# Interface mutations in a minibinder against a NifU family Fe-S cluster assembly protein

A leucine on a helix near the target's N terminus, flanked by polar and charged neighbours, lies at the centre of this binding site. The target is the SUF system NifU family Fe-S cluster assembly protein from Cerasicoccaceae, and the binder is a 64-residue miniprotein. All structures and changes in binding described here are computed predictions, not experimental observations.

Target sequence: MPLTPELYQEILLDHSKHPRARGLLEAPTHGAEAKNPEAGDEVALTLRTDPKGKIVAIGWEAAGSAVLRASCSLMSERVNGLDIDEAKALAGRFRAFLTGPEPAEAETDFWEDAAALGGIRHLPPRVKCAMLPWRALLAVEEV

Starting binder sequence: MSRRERREREEEVRRIFRFIDLAKRYGFDEEEIFEWLSEMFPGFSPEELEELYKEYERRRRRRR

At the start, binder helix 1 and the following loop surround that leucine, target Leu13. From binder helix 2, Trp36 reaches target Leu12, Leu13, Ser16, Ala66, Val67 and Ala70. Every mutation is in the binder, and each variant is made from and compared with the best design so far.

## 1. p.Glu39Lys and p.Met40Lys

With p.Glu39Lys and p.Met40Lys in helix 2, the variant is expected to be a much weaker binder and is discarded. Binder Glu39 originally hydrogen-bonds to the backbone of target Ala66 and Val67 and forms a salt bridge with target Arg126, while binder Met40 rests on target Leu123. The variant cannot be placed reliably. Lysine probably repels the arginine at one position and buries a charge at the other, but these effects cannot be separated.

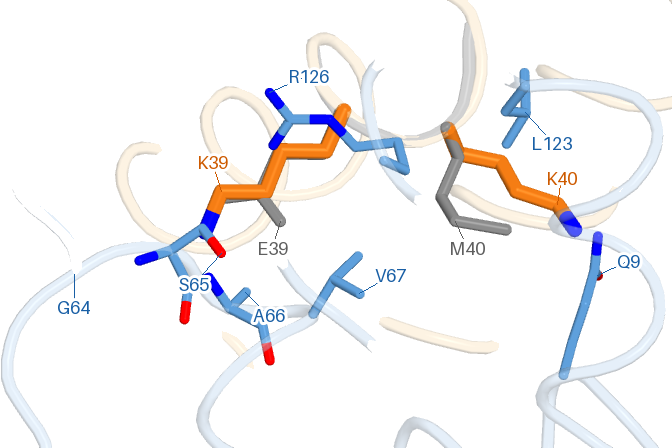
Binder p.Glu39Lys and p.Met40Lys are overlaid on the earlier pose near target Ala66, Val67, Leu123 and Arg126, with old side chains gray, new ones orange and target residues blue. Only one of the repeated predictions is pictured each time, with dashes for its possible hydrogen bonds; the text follows the consensus of the predictions, so the two can differ.

## 2. p.Ala23Ser and p.Glu39Asp

Combining p.Ala23Ser with p.Glu39Asp is expected to give a weaker binder, so the starting design stays. In helix 1, Ala23 sits against target Leu13, which serine only grazes. Binder Asp39 keeps the backbone hydrogen bonds and salt bridge but loses close contact with target Ser65 and Ala66. Looser packing at either position could be responsible.

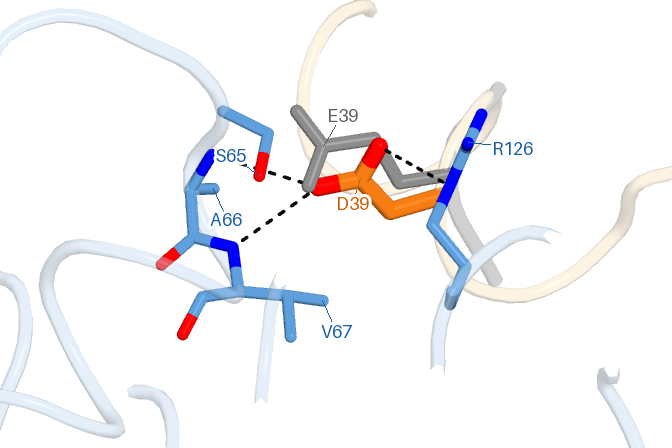
Binder p.Glu39Asp is shown with target Ser65, Ala66, Val67 and Arg126.

## 3. p.Glu35Asp and p.Glu39Arg

A far weaker binder is expected from p.Glu35Asp with p.Glu39Arg, and neither is kept. The original helix 2 glutamates, Glu35 and Glu39, pair with target Arg69 and Arg126 respectively. No dependable bound structure emerges for the variant. Aspartate may have too short a reach at position 35, and arginine at 39 would bring like charges together.

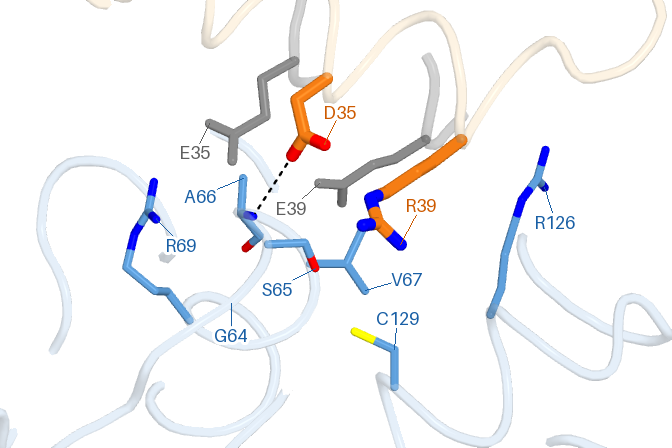
Binder p.Glu35Asp and p.Glu39Arg appear beside target Ala66, Val67, Arg69 and Arg126.

## 4. p.Pro42Phe

The p.Pro42Phe variant is expected to bind about as well as the starting design and is not adopted. In the loop after helix 2, phenylalanine leans on target Leu123 as proline does, so the larger ring finds no new partner. Binder Glu39 loses its salt bridge to target Arg126, suggesting that this pairing is dispensable or compensated here.

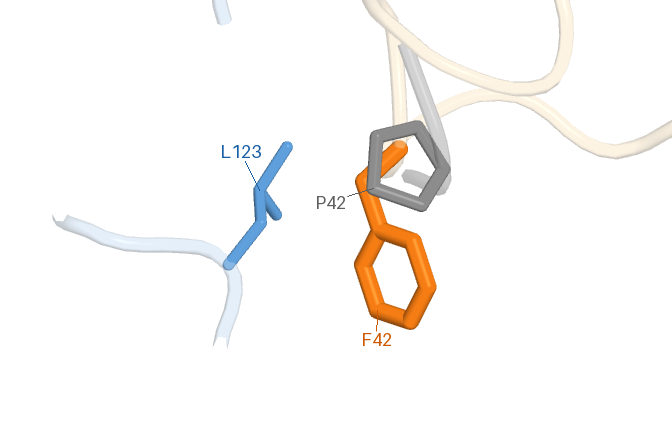
Binder p.Pro42Phe is shown beside target Leu123.

## 5. p.Phe19Ile and p.Met40Val

Together, p.Phe19Ile and p.Met40Val are expected to make a much weaker binder and are dropped. Phe19 in helix 1 normally covers target Gln9 and Leu13, and binder Met40 meets target Leu123. The variant's placement is uncertain. Both replacements are hydrophobic but smaller and β-branched, so either might fill the interface poorly or destabilize its helix.

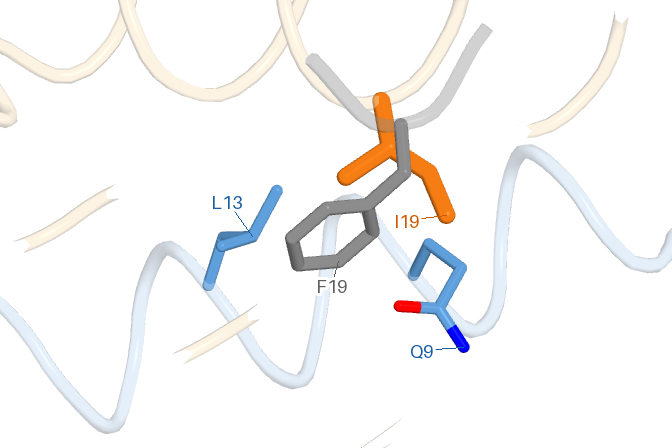
Binder p.Phe19Ile is shown with target Gln9 and Leu13.

## 6. p.Glu35Gln

The p.Glu35Gln variant is expected to be a stronger binder and becomes the best design so far. This helix 2 residue stays against target Ala66, exchanges its salt bridge with target Arg69 for a hydrogen bond, and gains a hydrogen bond to the backbone of target Gly64. Unlike a carboxylate, an amide can donate to a backbone carbonyl, which plausibly explains the gain. Gln35 is carried forward.

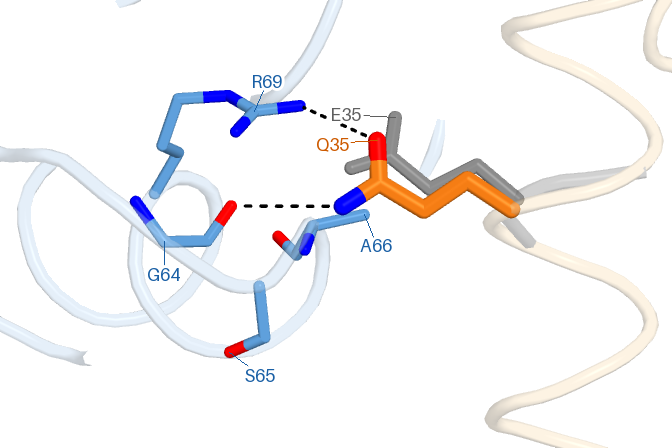
Binder p.Glu35Gln appears with target Gly64, Ser65, Ala66 and Arg69.

## 7. p.Phe19Asp

Introducing p.Phe19Asp is expected to yield a weaker binder than the Gln35 design, so phenylalanine stays. Aspartate hydrogen-bonds to target Gln9 but gives up the ring's contact with target Leu13. Binder Ala23 and Tyr26 also lose that leucine, and binder Leu22 loses target Gln9. Helix 1 appears to loosen more than a new contact between binder Glu32 and target Lys17 can offset.

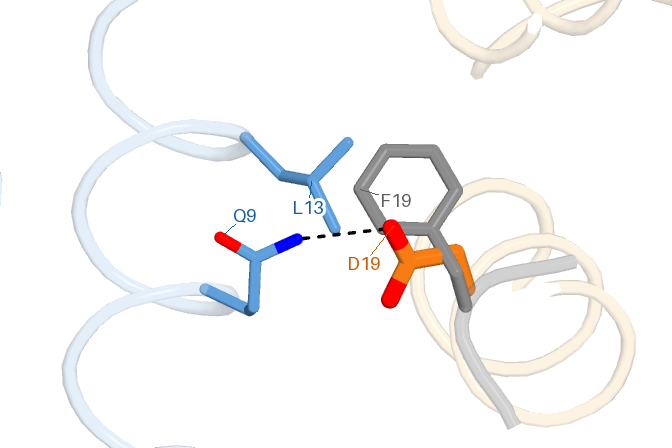
Binder p.Phe19Asp is shown with target Gln9 and Leu13.

## 8. p.Ala23Gln and p.Phe41Val

The variant carrying p.Ala23Gln and p.Phe41Val is expected to be a far weaker binder and is set aside. Beforehand, binder Ala23 lies against target Leu13, while Phe41, in a binder loop, only brushes target Gln9. The new contacts cannot be assigned with confidence. Glutamine may crowd the leucine, although removing the phenylalanine could also disturb the binder's own fold.

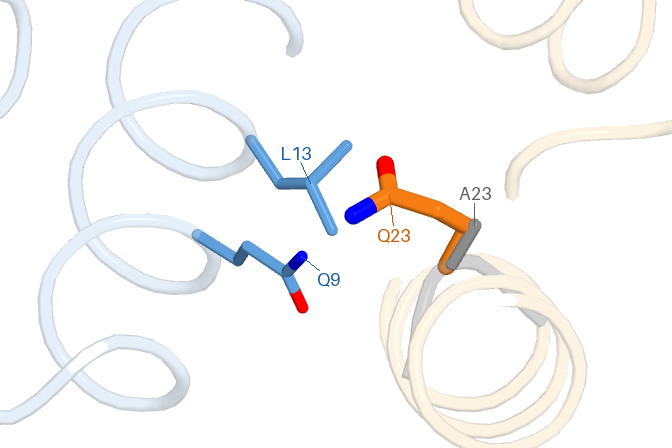
Binder p.Ala23Gln is overlaid on the earlier pose beside target Gln9 and Leu13.

## 9. p.Phe19His

A weaker binder is expected from p.Phe19His, which is not retained. Histidine touches and hydrogen-bonds to target Gln9 but no longer covers target Leu13. Binder Tyr26 gains a hydrogen bond to target Glu10, while binder Ala23, Phe28 and Gln35 lose their packing against target Leu13, Ser16 and Ala66 respectively. As with aspartate, polar bonding seems a poor substitute for nonpolar contact with the leucine.

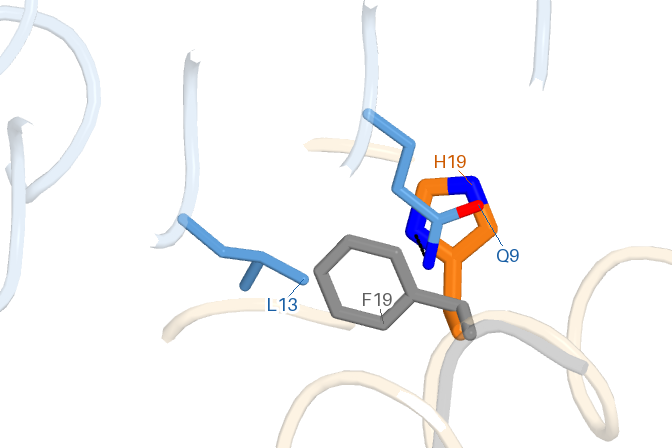
Binder p.Phe19His appears beside target Gln9 and Leu13.

## 10. p.Phe19Tyr and p.Ala23Ser

With p.Phe19Tyr and p.Ala23Ser, the design is expected to be a much weaker binder, and both are discarded. The original residues sit a helical turn apart and share target Leu13. No reliable complex is predicted for the variant. Each mutation adds a hydroxyl that may be costly to bury against leucine, but neither is examined alone.

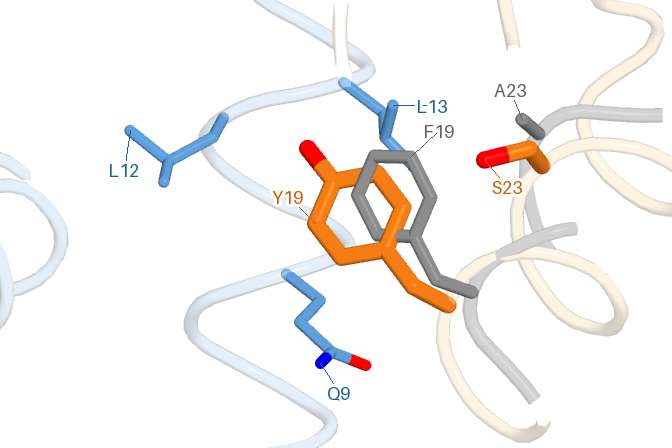
Binder p.Phe19Tyr and p.Ala23Ser are shown with target Gln9, Leu12 and Leu13.

## 11. p.Pro42Asp

Predicted binding is essentially unchanged by p.Pro42Asp, and proline stays. Aspartate maintains the contact with target Leu123. Since proline, phenylalanine and aspartate fare alike, this loop position probably lies at a permissive edge of the interface.

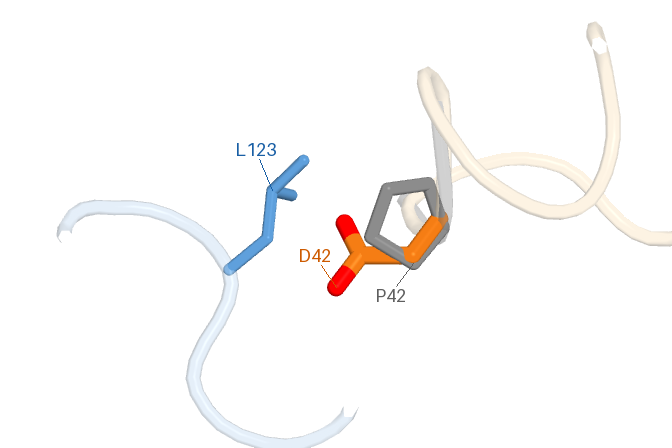
Binder p.Pro42Asp is shown beside target Leu123.

## 12. p.Phe28Asn

The p.Phe28Asn variant is expected to be a comparable binder and is not carried forward. Phe28, in the loop between the binder helices, spreads over target Leu13, Ser16 and Lys17. Asparagine only skims the leucine and lysine, and binder Trp36 loses its hydrogen bond to target Ser16. The contacts do not explain why these losses cost so little.

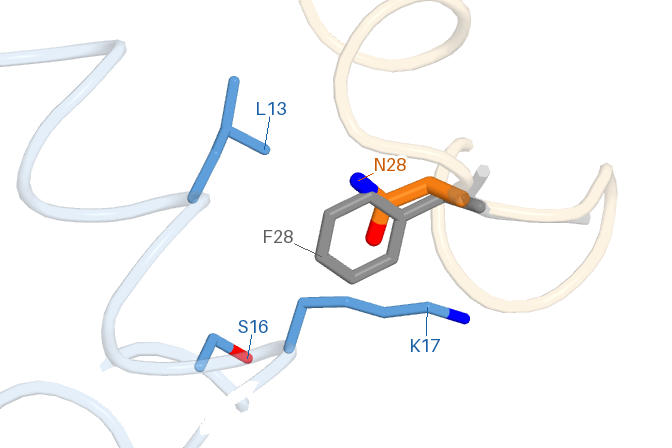
Binder p.Phe28Asn appears with target Leu13, Ser16 and Lys17.

## 13. p.Phe28Trp and p.Glu39Tyr

Pairing p.Phe28Trp with p.Glu39Tyr is expected to produce a far weaker binder, so the Gln35 design stands. The variant has no well-defined position on the target. Tyrosine removes the carboxylate that engages the backbone of target Ala66 and Val67, a likely cause, though tryptophan might also crowd target Leu13, Ser16 and Lys17.

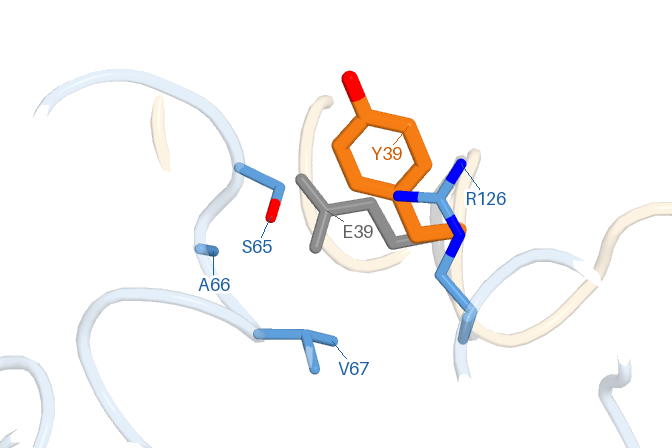
Binder p.Glu39Tyr is overlaid on the earlier pose near target Ser65, Ala66, Val67 and Arg126.

## 14. p.Met40Pro

The p.Met40Pro variant is expected to be a much weaker binder and is dropped. Methionine offers a flexible nonpolar chain to target Leu123, and no trustworthy arrangement is found with proline. Proline has less reach and lacks a backbone NH, so it may also distort the end of helix 2 beside binder Glu39.

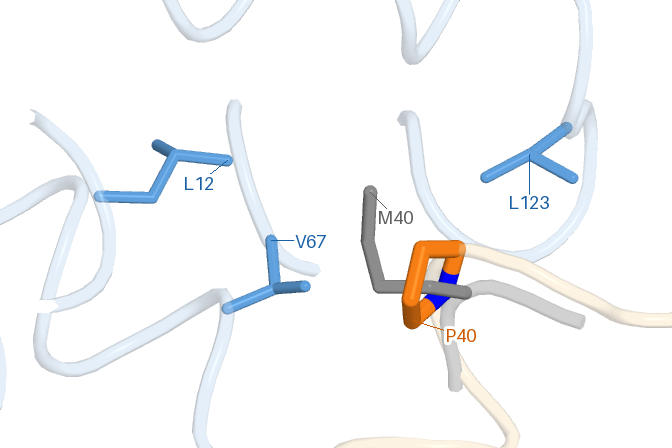
Binder p.Met40Pro is overlaid on the earlier pose near target Leu12, Val67 and Leu123.

## 15. p.Ala23Tyr

A far weaker binder is expected from p.Ala23Tyr, so alanine remains. Its methyl group fits against target Leu13, whereas the tyrosine variant cannot be positioned reliably. A large ring probably holds helix 1 away from the target, consistent with the glutamine-containing variant 8.

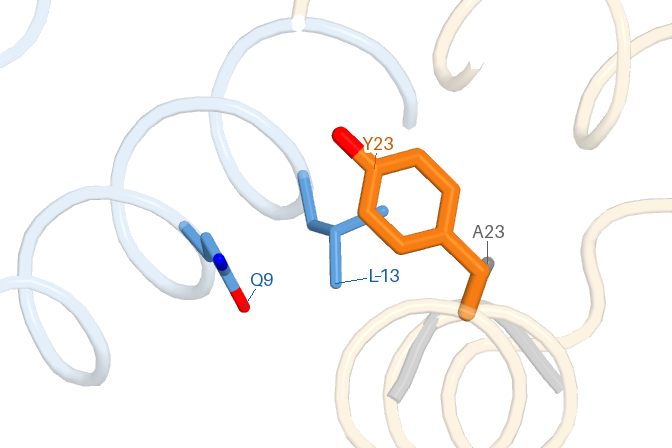
Binder p.Ala23Tyr is shown with target Gln9 and Leu13.

## 16. p.Tyr26Phe and p.Phe41Leu

Together, p.Tyr26Phe and p.Phe41Leu leave expected binding about the same, and neither is adopted. In the best design so far, Tyr26 of helix 1 contacts target Leu13 and Asp14, and phenylalanine adds target Glu10. Binder Leu41 settles against target Leu3 in place of a marginal contact with target Gln9. The tyrosine hydroxyl seems unnecessary, unless the mutations offset each other.

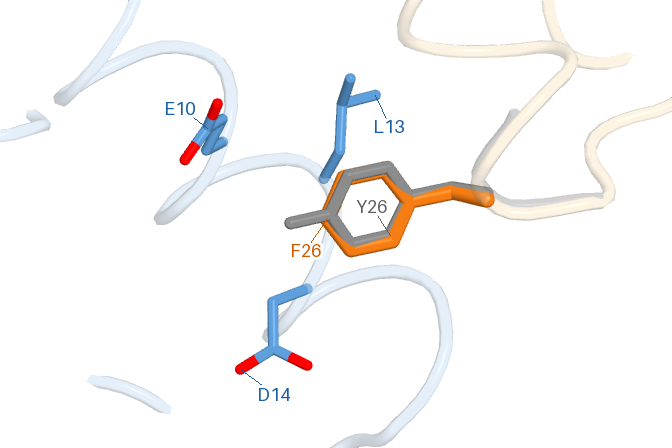
Binder p.Tyr26Phe appears with target Glu10, Leu13 and Asp14.

## 17. p.Arg15Glu and p.Leu22Ile

With p.Arg15Glu and p.Leu22Ile in helix 1, the variant is expected to be a stronger binder, and both join Gln35 in the best design so far. Binder Arg15 has no persistent target contact, whereas Glu15 hydrogen-bonds through its backbone to target Gln9. Binder Ile22 keeps leucine's contacts with target Glu10 and Leu13 but releases Gln9.

Nearby, binder Arg18 comes to rest on target Glu6, binder Arg25 gains a salt bridge with target Glu10, and binder Tyr26 leaves target Leu13. The helix may sit better along the target's acidic residues, but neither mutation can be credited alone.

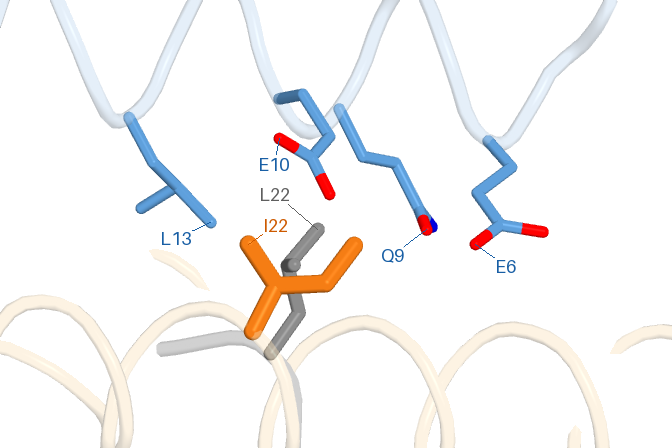
Binder p.Leu22Ile is shown with target Glu6, Gln9, Glu10 and Leu13.

## 18. p.Phe28Ile

Adding p.Phe28Ile is expected to give a binder of similar strength, so phenylalanine is retained. Isoleucine preserves contact with target Leu13 and Lys17 but not Ser16, which gains a hydrogen bond with binder Glu32. Together with the asparagine variant, this suggests that the loop does not need an aromatic ring here.

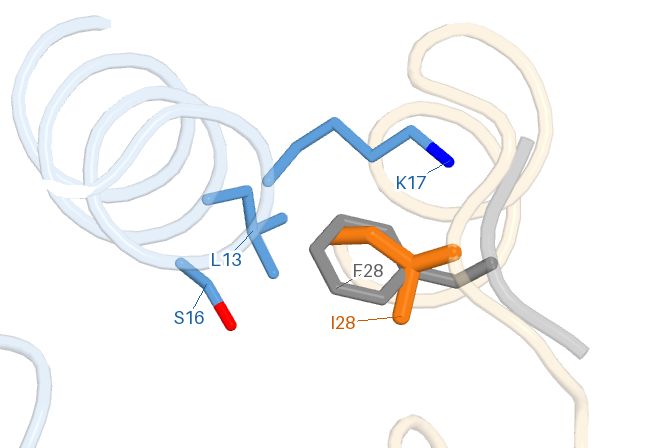
Binder p.Phe28Ile appears with target Leu13, Ser16 and Lys17.

## The resulting design and what the target favors

The best design overall carries p.Arg15Glu, p.Leu22Ile and p.Glu35Gln. It is expected to be a much stronger binder than the starting design, and its interface is predicted with confidence.

Final binder sequence: MSRRERREREEEVREIFRFIDIAKRYGFDEEEIFQWLSEMFPGFSPEELEELYKEYERRRRRRR

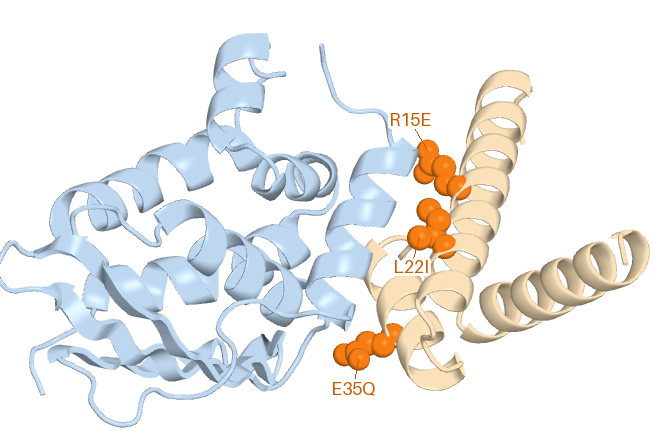
The final complex shows the target in pale blue and the binder in pale orange, with side chains that differ from the start as orange spheres.

The predictions favor a close nonpolar fit around target Leu13, supplied by phenylalanine at binder position 19, an aliphatic residue at 22 and a small alanine at 23. Glu15 and Ile22 are favored as a pair, with binder Arg18 and Arg25 facing target Glu6 and Glu10. Binder Trp36 spans the target helices bearing Leu13 and Ala66, but it is never mutated, so its importance is inferred from contacts alone.

On helix 2, the predictions favor side chains that hydrogen-bond to the target's backbone: glutamine at 35 for target Gly64, and glutamate at 39 for target Ala66 and Val67, with target Arg126 alongside. A long, flexible hydrophobic residue appears to suit binder position 40, where methionine ends up against target Ile120. Binder loop positions 28 and 42 tolerate varied single replacements without gain.

The predictions argue against polar replacements at binder position 19, bulk at 23 and proline at 40. Every variant that replaces binder Glu39 is also expected to be weaker, especially with a positive or aromatic side chain there, although each of those variants carries a second mutation.